The target is a metal transporter from Bacillaceae, possibly just one domain of it. The binder, a nanobody, sits against the target's first strand, its C-terminal tail and the start of a nearby helix.

Target sequence: MATVKFQLEPLTCPSCVHKIEKALNKMDGVEEAKVLFNSSKVKATFHEETVSAEKLQETIEKLGYPVID

Starting nanobody: QVQLQESGGGLVQAGGSLRLSCAASGHAQYIWITGWFRQAPGKEREFVGAIDSRDGEPSYADSVKDRFTISRDNAKNTVYLEMNNLKPEDTAVYYCAATKFWVEQVYEAKFYKYWGQGTQVTVSS

Structure prediction before any mutation:
């Protein structure tokens, strides 16, 4: 089990939180994902044998939320 | 992309000291964690220590705790590994590595996307 935090570009809408959390928490291998709205970070705990940090980042970006990279 | 270059390796007698440097270039301002790993001949690569670029908090493997110090110079985008009281078992190729996201499991090499070429440290008895 691993835990990561991604820095996003500033989030400006509360509905973005739900969209990101819903998408990540649906992913196989994700134990918990939370969006830290005030700091625009995504914290995720996941089974690294099932899903990668790169896949988590890719998913966030495909939803339209650039990860600062 | 981020490029990492280690320097400062060499031959030293047991009980001696060395300071390794990891110079980062490219998009180095986005590095979140820099780690040091080492690999001795015939052994698996092992975690040495890491530093969080945001708060400057270092962490260390138990085998090097209290002998090694990790620091960084933000102006130069350079991370240092100060190695004191060196022992023959510290002989290895030392690698710096970096990631642009925070990870709790800093000892896990698989989370580091960028790697230097390595620098040889040899400790004679």
């Amino acid at each position: 089990m691993a835990t990561v935090k991604f820095q996003l570009e500033p989030l400006t809408c509360p509905s973005c939180v739900h969209k990101i959390e819903k998408a990540l928490n649906k992913m196989d291998g994700v134990e918990e994902a939370k969006v830290l709205f005030n700091s625009s970070k995504v914290k995720a705990t996941f089974h690294e044998e099932t899903v990668s940090a790169e896949k988590l980042q890719e998913t966030i970006e495909k939803l339209g939320y650039p990860v600062i990279d | 992309q981020v490029q990492l270059q280690e320097s400062g390796g060499g031959l030293v007698q047991a009980g001696g000291s060395l300071r390794l440097s990891c110079a980062a270039s490219g998009h180095a301002q986005y590095i979140w964690i820099t780690g040091w790993f080492r690999q001795a001949p015939g052994k698996e690569r092992e975690f040495v220590g890491a530093i969080d670029s945001r708060d400057g908090e270092p962490s260390y493997a138990d085998s090097v705790k209290d002998r090694f110090t990790i620091s960084r110079d933000n102006a130069k985008n350079t991370v240092y590994l100060e190695m004191n009281n060196l022992k023959p078992e510290d002989t290895a190729v030392y690698y710096c590595a970096a990631t642009k996201f925070w990870v709790e499991q800093v000892y896990e090499a698989k989370f580091y996307k960028y790697w230097g070429q390595g620098t040889q440290v040899t400790v004679s008895s």

Numbering runs sequentially along each chain, with no antibody scheme. All structures and binding effects here are computed, and none is measured.

## Design 1: K100L

In the binder's CDR3, K100 forms a salt bridge with the target's terminal D69. Going by the prediction, K100L is probably a neutral change. Leucine still touches D69 without the charge, so the bridge seems dispensable. The starting design remains the current lead.

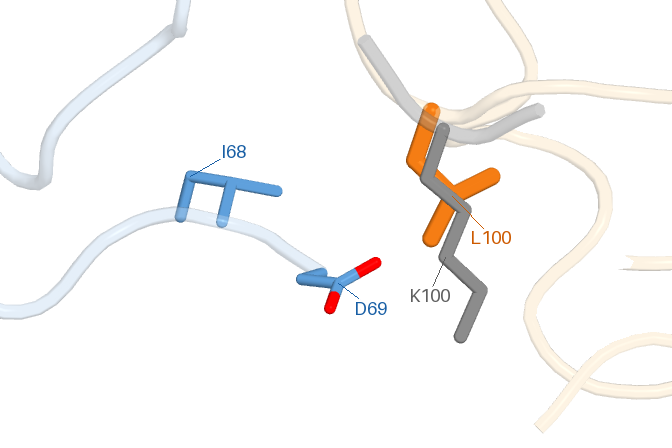
K100L near target I68 and D69, with the old side chain gray, the new one orange and target residues blue. In every panel, a dashed line is a polar contact in that particular model; the text goes by what most predictions agree on, which may be fewer bonds.

## Design 2: F101L

Binder F101, also in CDR3, lies against target V4, F6 and A53. The predicted call on F101L is much reduced binding. Leucine keeps only V4, and is probably too short to span this hydrophobic patch between strand and helix. F101 stays.

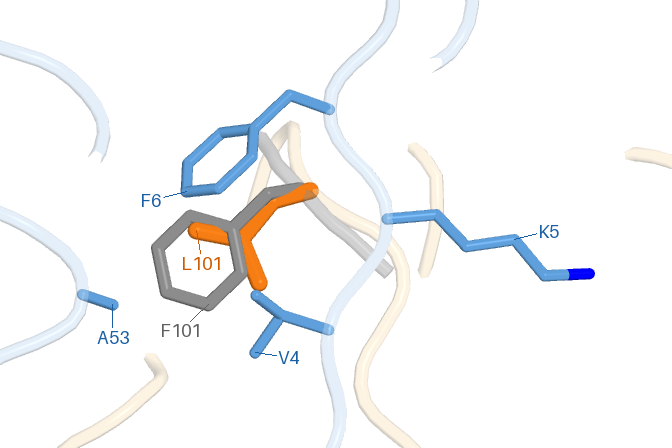
F101L with target V4, K5, F6 and A53.

## Design 3: Y30W and F101Y

Binder Y30 in CDR1 rests on target I68 and D69, while F101 covers the hydrophobic patch. Honestly, the double mutant looks like an improvement in the model, and it becomes the current lead. W30 touches only I68, and Y101 keeps V4, F6 and A53. The contacts don't explain the gain, and neither mutation can be credited alone.

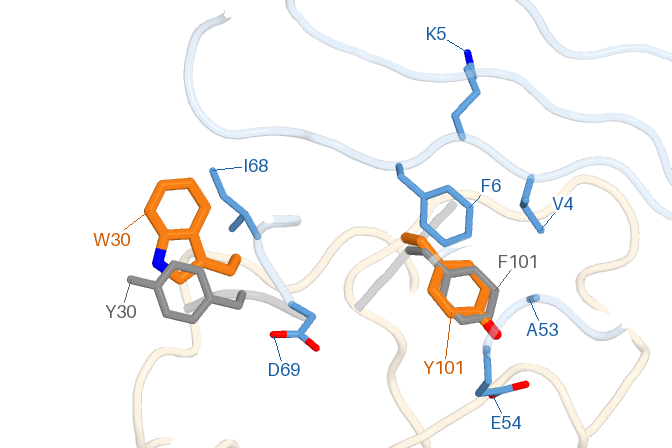
Y30W and F101Y with target V4, F6, A53, I68 and D69.

## Design 4: E104L

Binder E104 in CDR3 hydrogen-bonds to target T3, both backbone to backbone and through its side chain. For E104L, the computed effect on binding is a decrease, so it is dropped. Leucine keeps the backbone bond and leans on T3, and binder Q105 gains a bond to the backbone of target M1. Apparently neither makes up for losing a polar partner for the threonine.

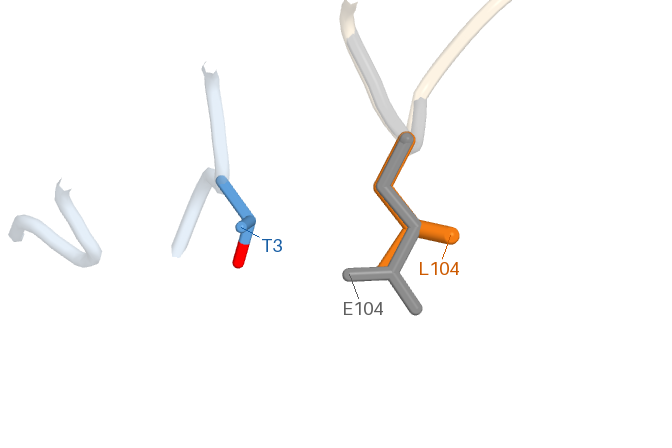
E104L beside target T3.

## Design 5: W30H

The current lead's W30 contacts target I68. The W30H change is predicted to help binding and is carried forward. Histidine touches the same residue. A smaller, more polar ring may suit the charged chain end better, though the contacts don't establish that.

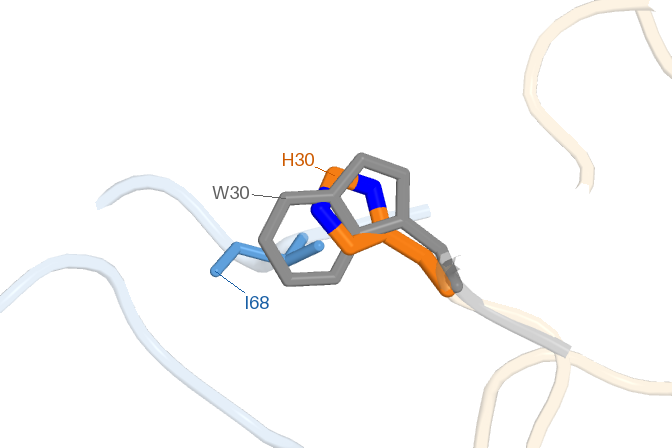
W30H beside target I68.

## Design 6: F111Y

Binder F111 in CDR3 sits against target A2. One would expect the F111Y variant, from its model, to bind far more weakly than the current lead. Tyrosine only grazes A2 and E48, suggesting that the added hydroxyl keeps the ring from settling into a snug nonpolar spot. F111 stays.

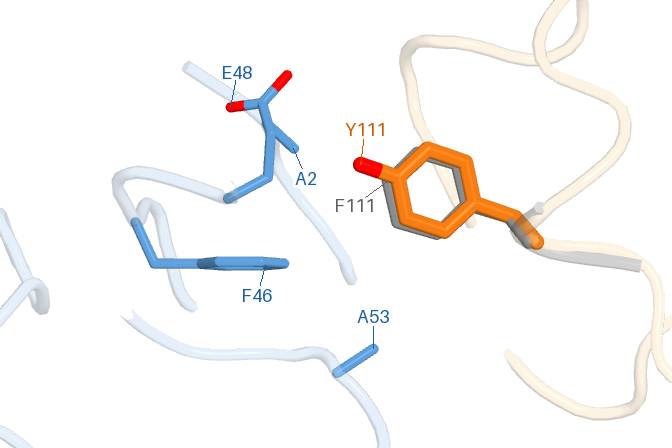
F111Y with target A2, F46, E48 and A53.

## Design 7: F111M and Y114L

Here F111, on target A2, changes together with CDR3's Y114, which brushes target D69. The pair is probably a much worse binder, as modelled, and is discarded. M111 still meets A2, but L114 has no stable contact. Binder H30 gains D69, V103 loses target V4, and E108 moves away from the like-charged target E48. The loop may have shifted, but the blame can't be assigned to either mutation.

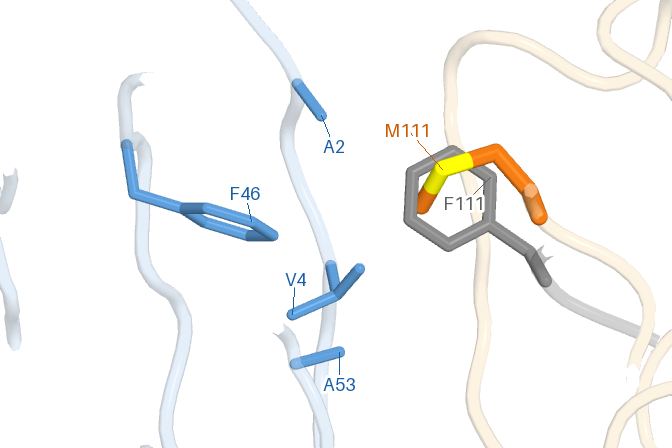
F111M with target A2, V4, F46 and A53.

## Design 8: E104P

Binder E104 pairs its backbone with target T3 and also bonds to it by side chain. The predicted call on E104P is sharply reduced binding, so E104 stays. The model finds no reliable way to place this binder. Proline lacks a backbone NH and restricts the chain's shape, which likely disrupts the pairing that leucine preserved.

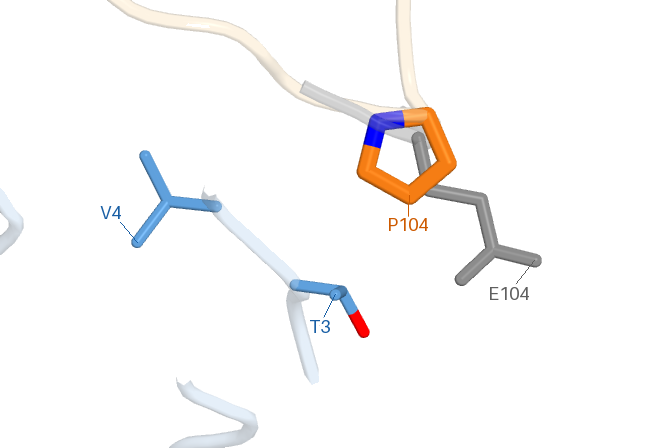
E104P with target T3 and V4.

## Design 9: W32E

Binder W32 in CDR1 lies against target K5 and K41. In the prediction, W32E looks like a big step backward, and it is not kept. Glutamate might seem a natural partner for lysines, yet it holds no lasting contact, although binder H30 now touches D69 and bonds to its backbone. The lysines' long carbon chains probably favor a broad ring over a countercharge.

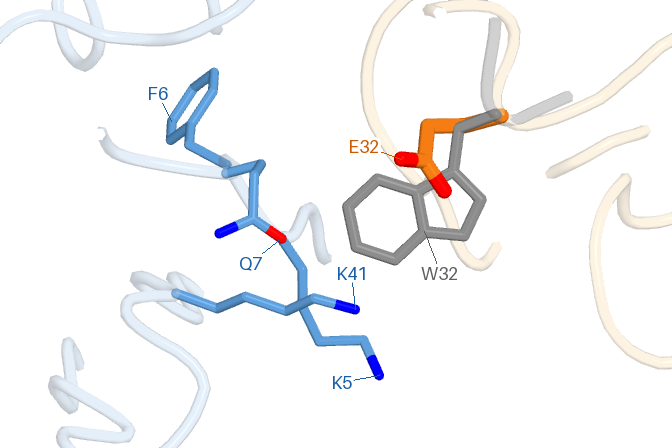
W32E with target K5, F6, Q7 and K41.

## Design 10: Y114F

Binder Y114 makes only glancing contact with target D69. For Y114F, the computed change in binding is essentially none. Phenylalanine has no persistent target contact, so the hydroxyl seems to add little in this background. The current lead keeps Y114.

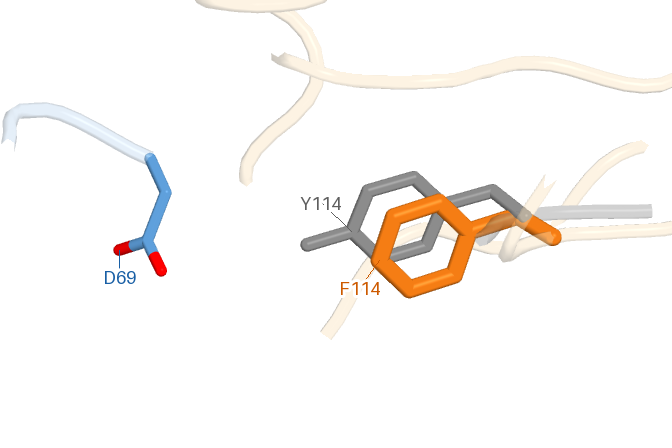
Y114F near target D69.

## Design 11: K113D

Binder K113 in CDR3 has no regular target contact in the current lead. The K113D change is predicted to hurt binding badly and is dropped. Aspartate makes no stable contact either, but the interface rearranges. Binder H30 trades target I68 for D69, W32 loses K5 and K100 loses D69, while Y101 gains a hydrogen bond to Q57 and F111 reaches E48. Repulsion from the target's acidic tail is one possible cause, as is a change in loop shape.

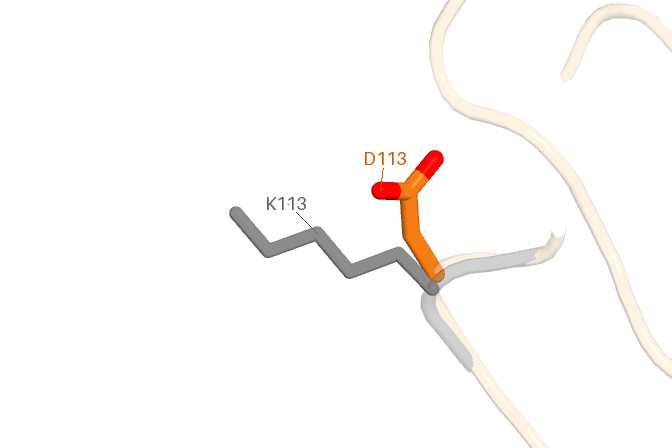
K113D with the old binder laid onto the new pose and no target residue close enough to draw.

## Design 12: R54A

Binder R54 in CDR2 sits close to target K41, another positive charge. The R54A variant is expected to bind more weakly than the current lead, so R54 stays. Alanine removes the like-charge pairing and has no consistent target contact. The contacts don't account for the loss.

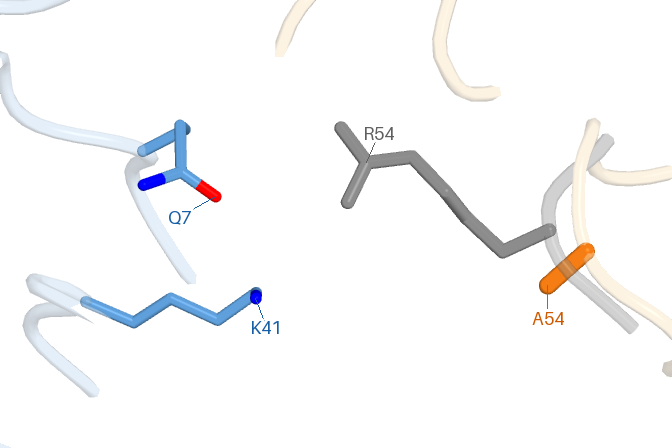
R54A with target Q7 and K41.

## Design 13: W102Y

Binder W102 in CDR3 stretches across target T3, V4 and K5, with a backbone-to-backbone hydrogen bond to K5. The model marks W102Y as probably a worse binder. Tyrosine keeps that bond and the K5 contact but loses T3 and V4, presumably because its smaller ring covers less strand. W102 stays.

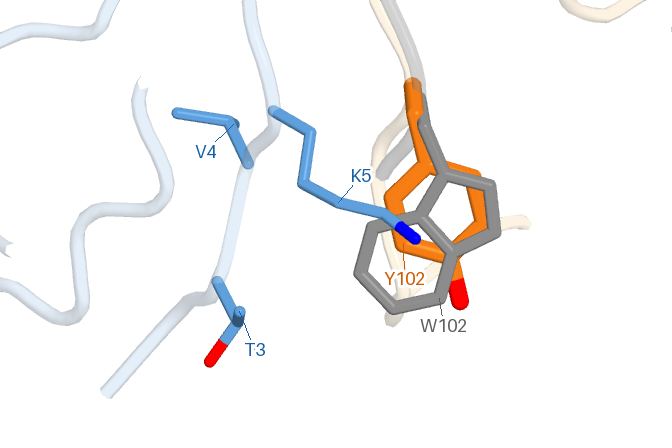
W102Y with target T3, V4 and K5.

## Design 14: K100T

In the current lead, binder K100 touches target D69, though without the starting salt bridge. The predicted call on K100T is enhanced binding, making it the new current lead. Threonine both contacts and hydrogen-bonds to D69, and binder H30 now touches D69 and bonds to its backbone. A short polar side chain may hold the tail better than flexible lysine or nonpolar leucine.

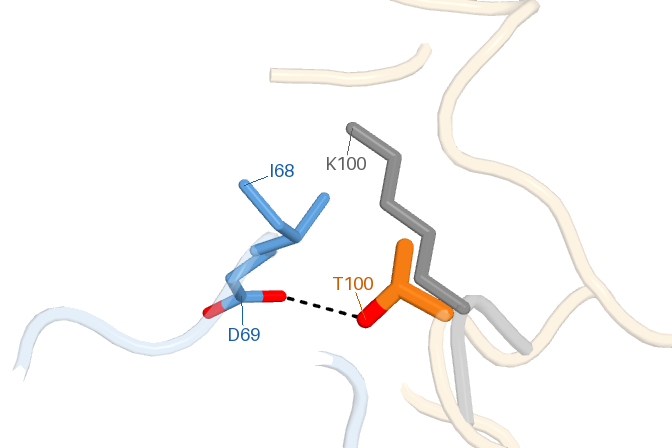
K100T with target I68 and D69.

## Design 15: K110G

Binder K110 in CDR3 lies against target E48 and forms a salt bridge with it. Honestly, K110G looks like a wash in the model. Glycine gives up E48 and just skims target E54, so the bridge may be worth little, as is common for solvent-exposed charge pairs. K110 stays.

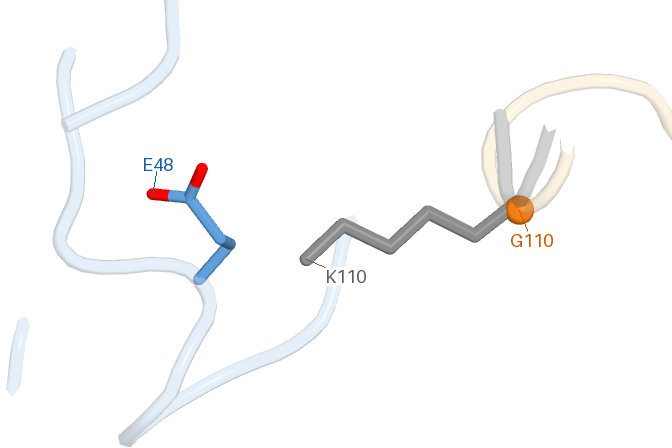
K110G near target E48.

## Design 16: Y101M

Binder Y101 covers target V4, F6 and A53. For Y101M, predicted binding is about unchanged, and Y101 stays. Methionine reaches the whole patch, which leucine did not, suggesting that reach matters more here than an aromatic ring.

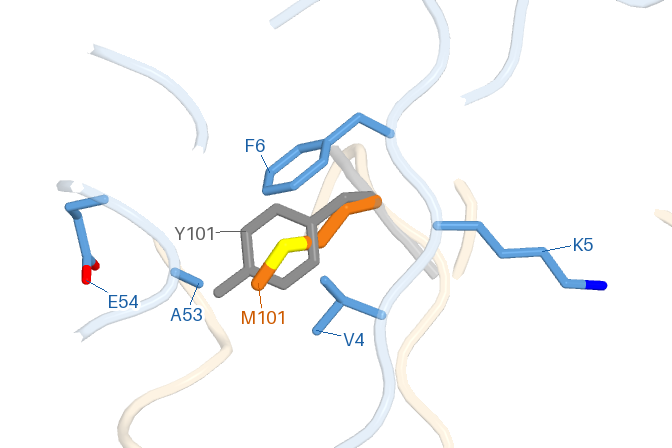
Y101M with target V4, K5, F6, A53 and E54.

## What the target wants

The best design is Design 14, carrying Y30H, K100T and F101Y. It has a confidently modelled interface and is predicted to bind far better than the start.

Final nanobody: QVQLQESGGGLVQAGGSLRLSCAASGHAQHIWITGWFRQAPGKEREFVGAIDSRDGEPSYADSVKDRFTISRDNAKNTVYLEMNNLKPEDTAVYYCAATTYWVEQVYEAKFYKYWGQGTQVTVSS

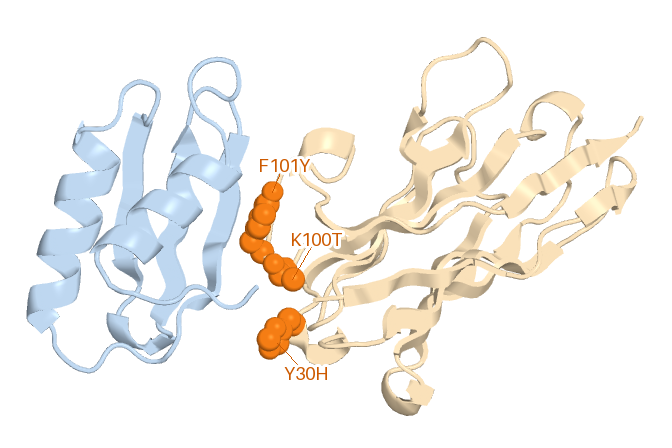
The final complex, with the target pale blue, the binder pale orange and side chains that differ from the start as orange spheres.

The predictions favor a CDR3 laid along the target's first strand, with binder W102 and E104 pairing backbones with target K5 and T3. Keep the large ring at 102 and a hydrogen-bonding side chain at 104. Binder position 101 needs enough hydrophobic reach for target V4, F6 and A53, which tyrosine, phenylalanine and methionine supply. Keep binder F111 against target A2, and W32 across target K5 and K41.

At the target's tail, the models favor compact polar residues, H30 and T100, both bonding to D69. In the final design, binder K113 also forms a salt bridge with D69, and Y114 hydrogen-bonds to it.

The predictions argue against leucine at binder position 101, proline or leucine at 104, tyrosine at 102 or 111, acids at 32 or 113, and alanine at 54. Avoid judging by charge pairs alone: the salt bridges from binder K100 and K110 can each go at little predicted cost, while removing the like charge at R54 lowers predicted binding.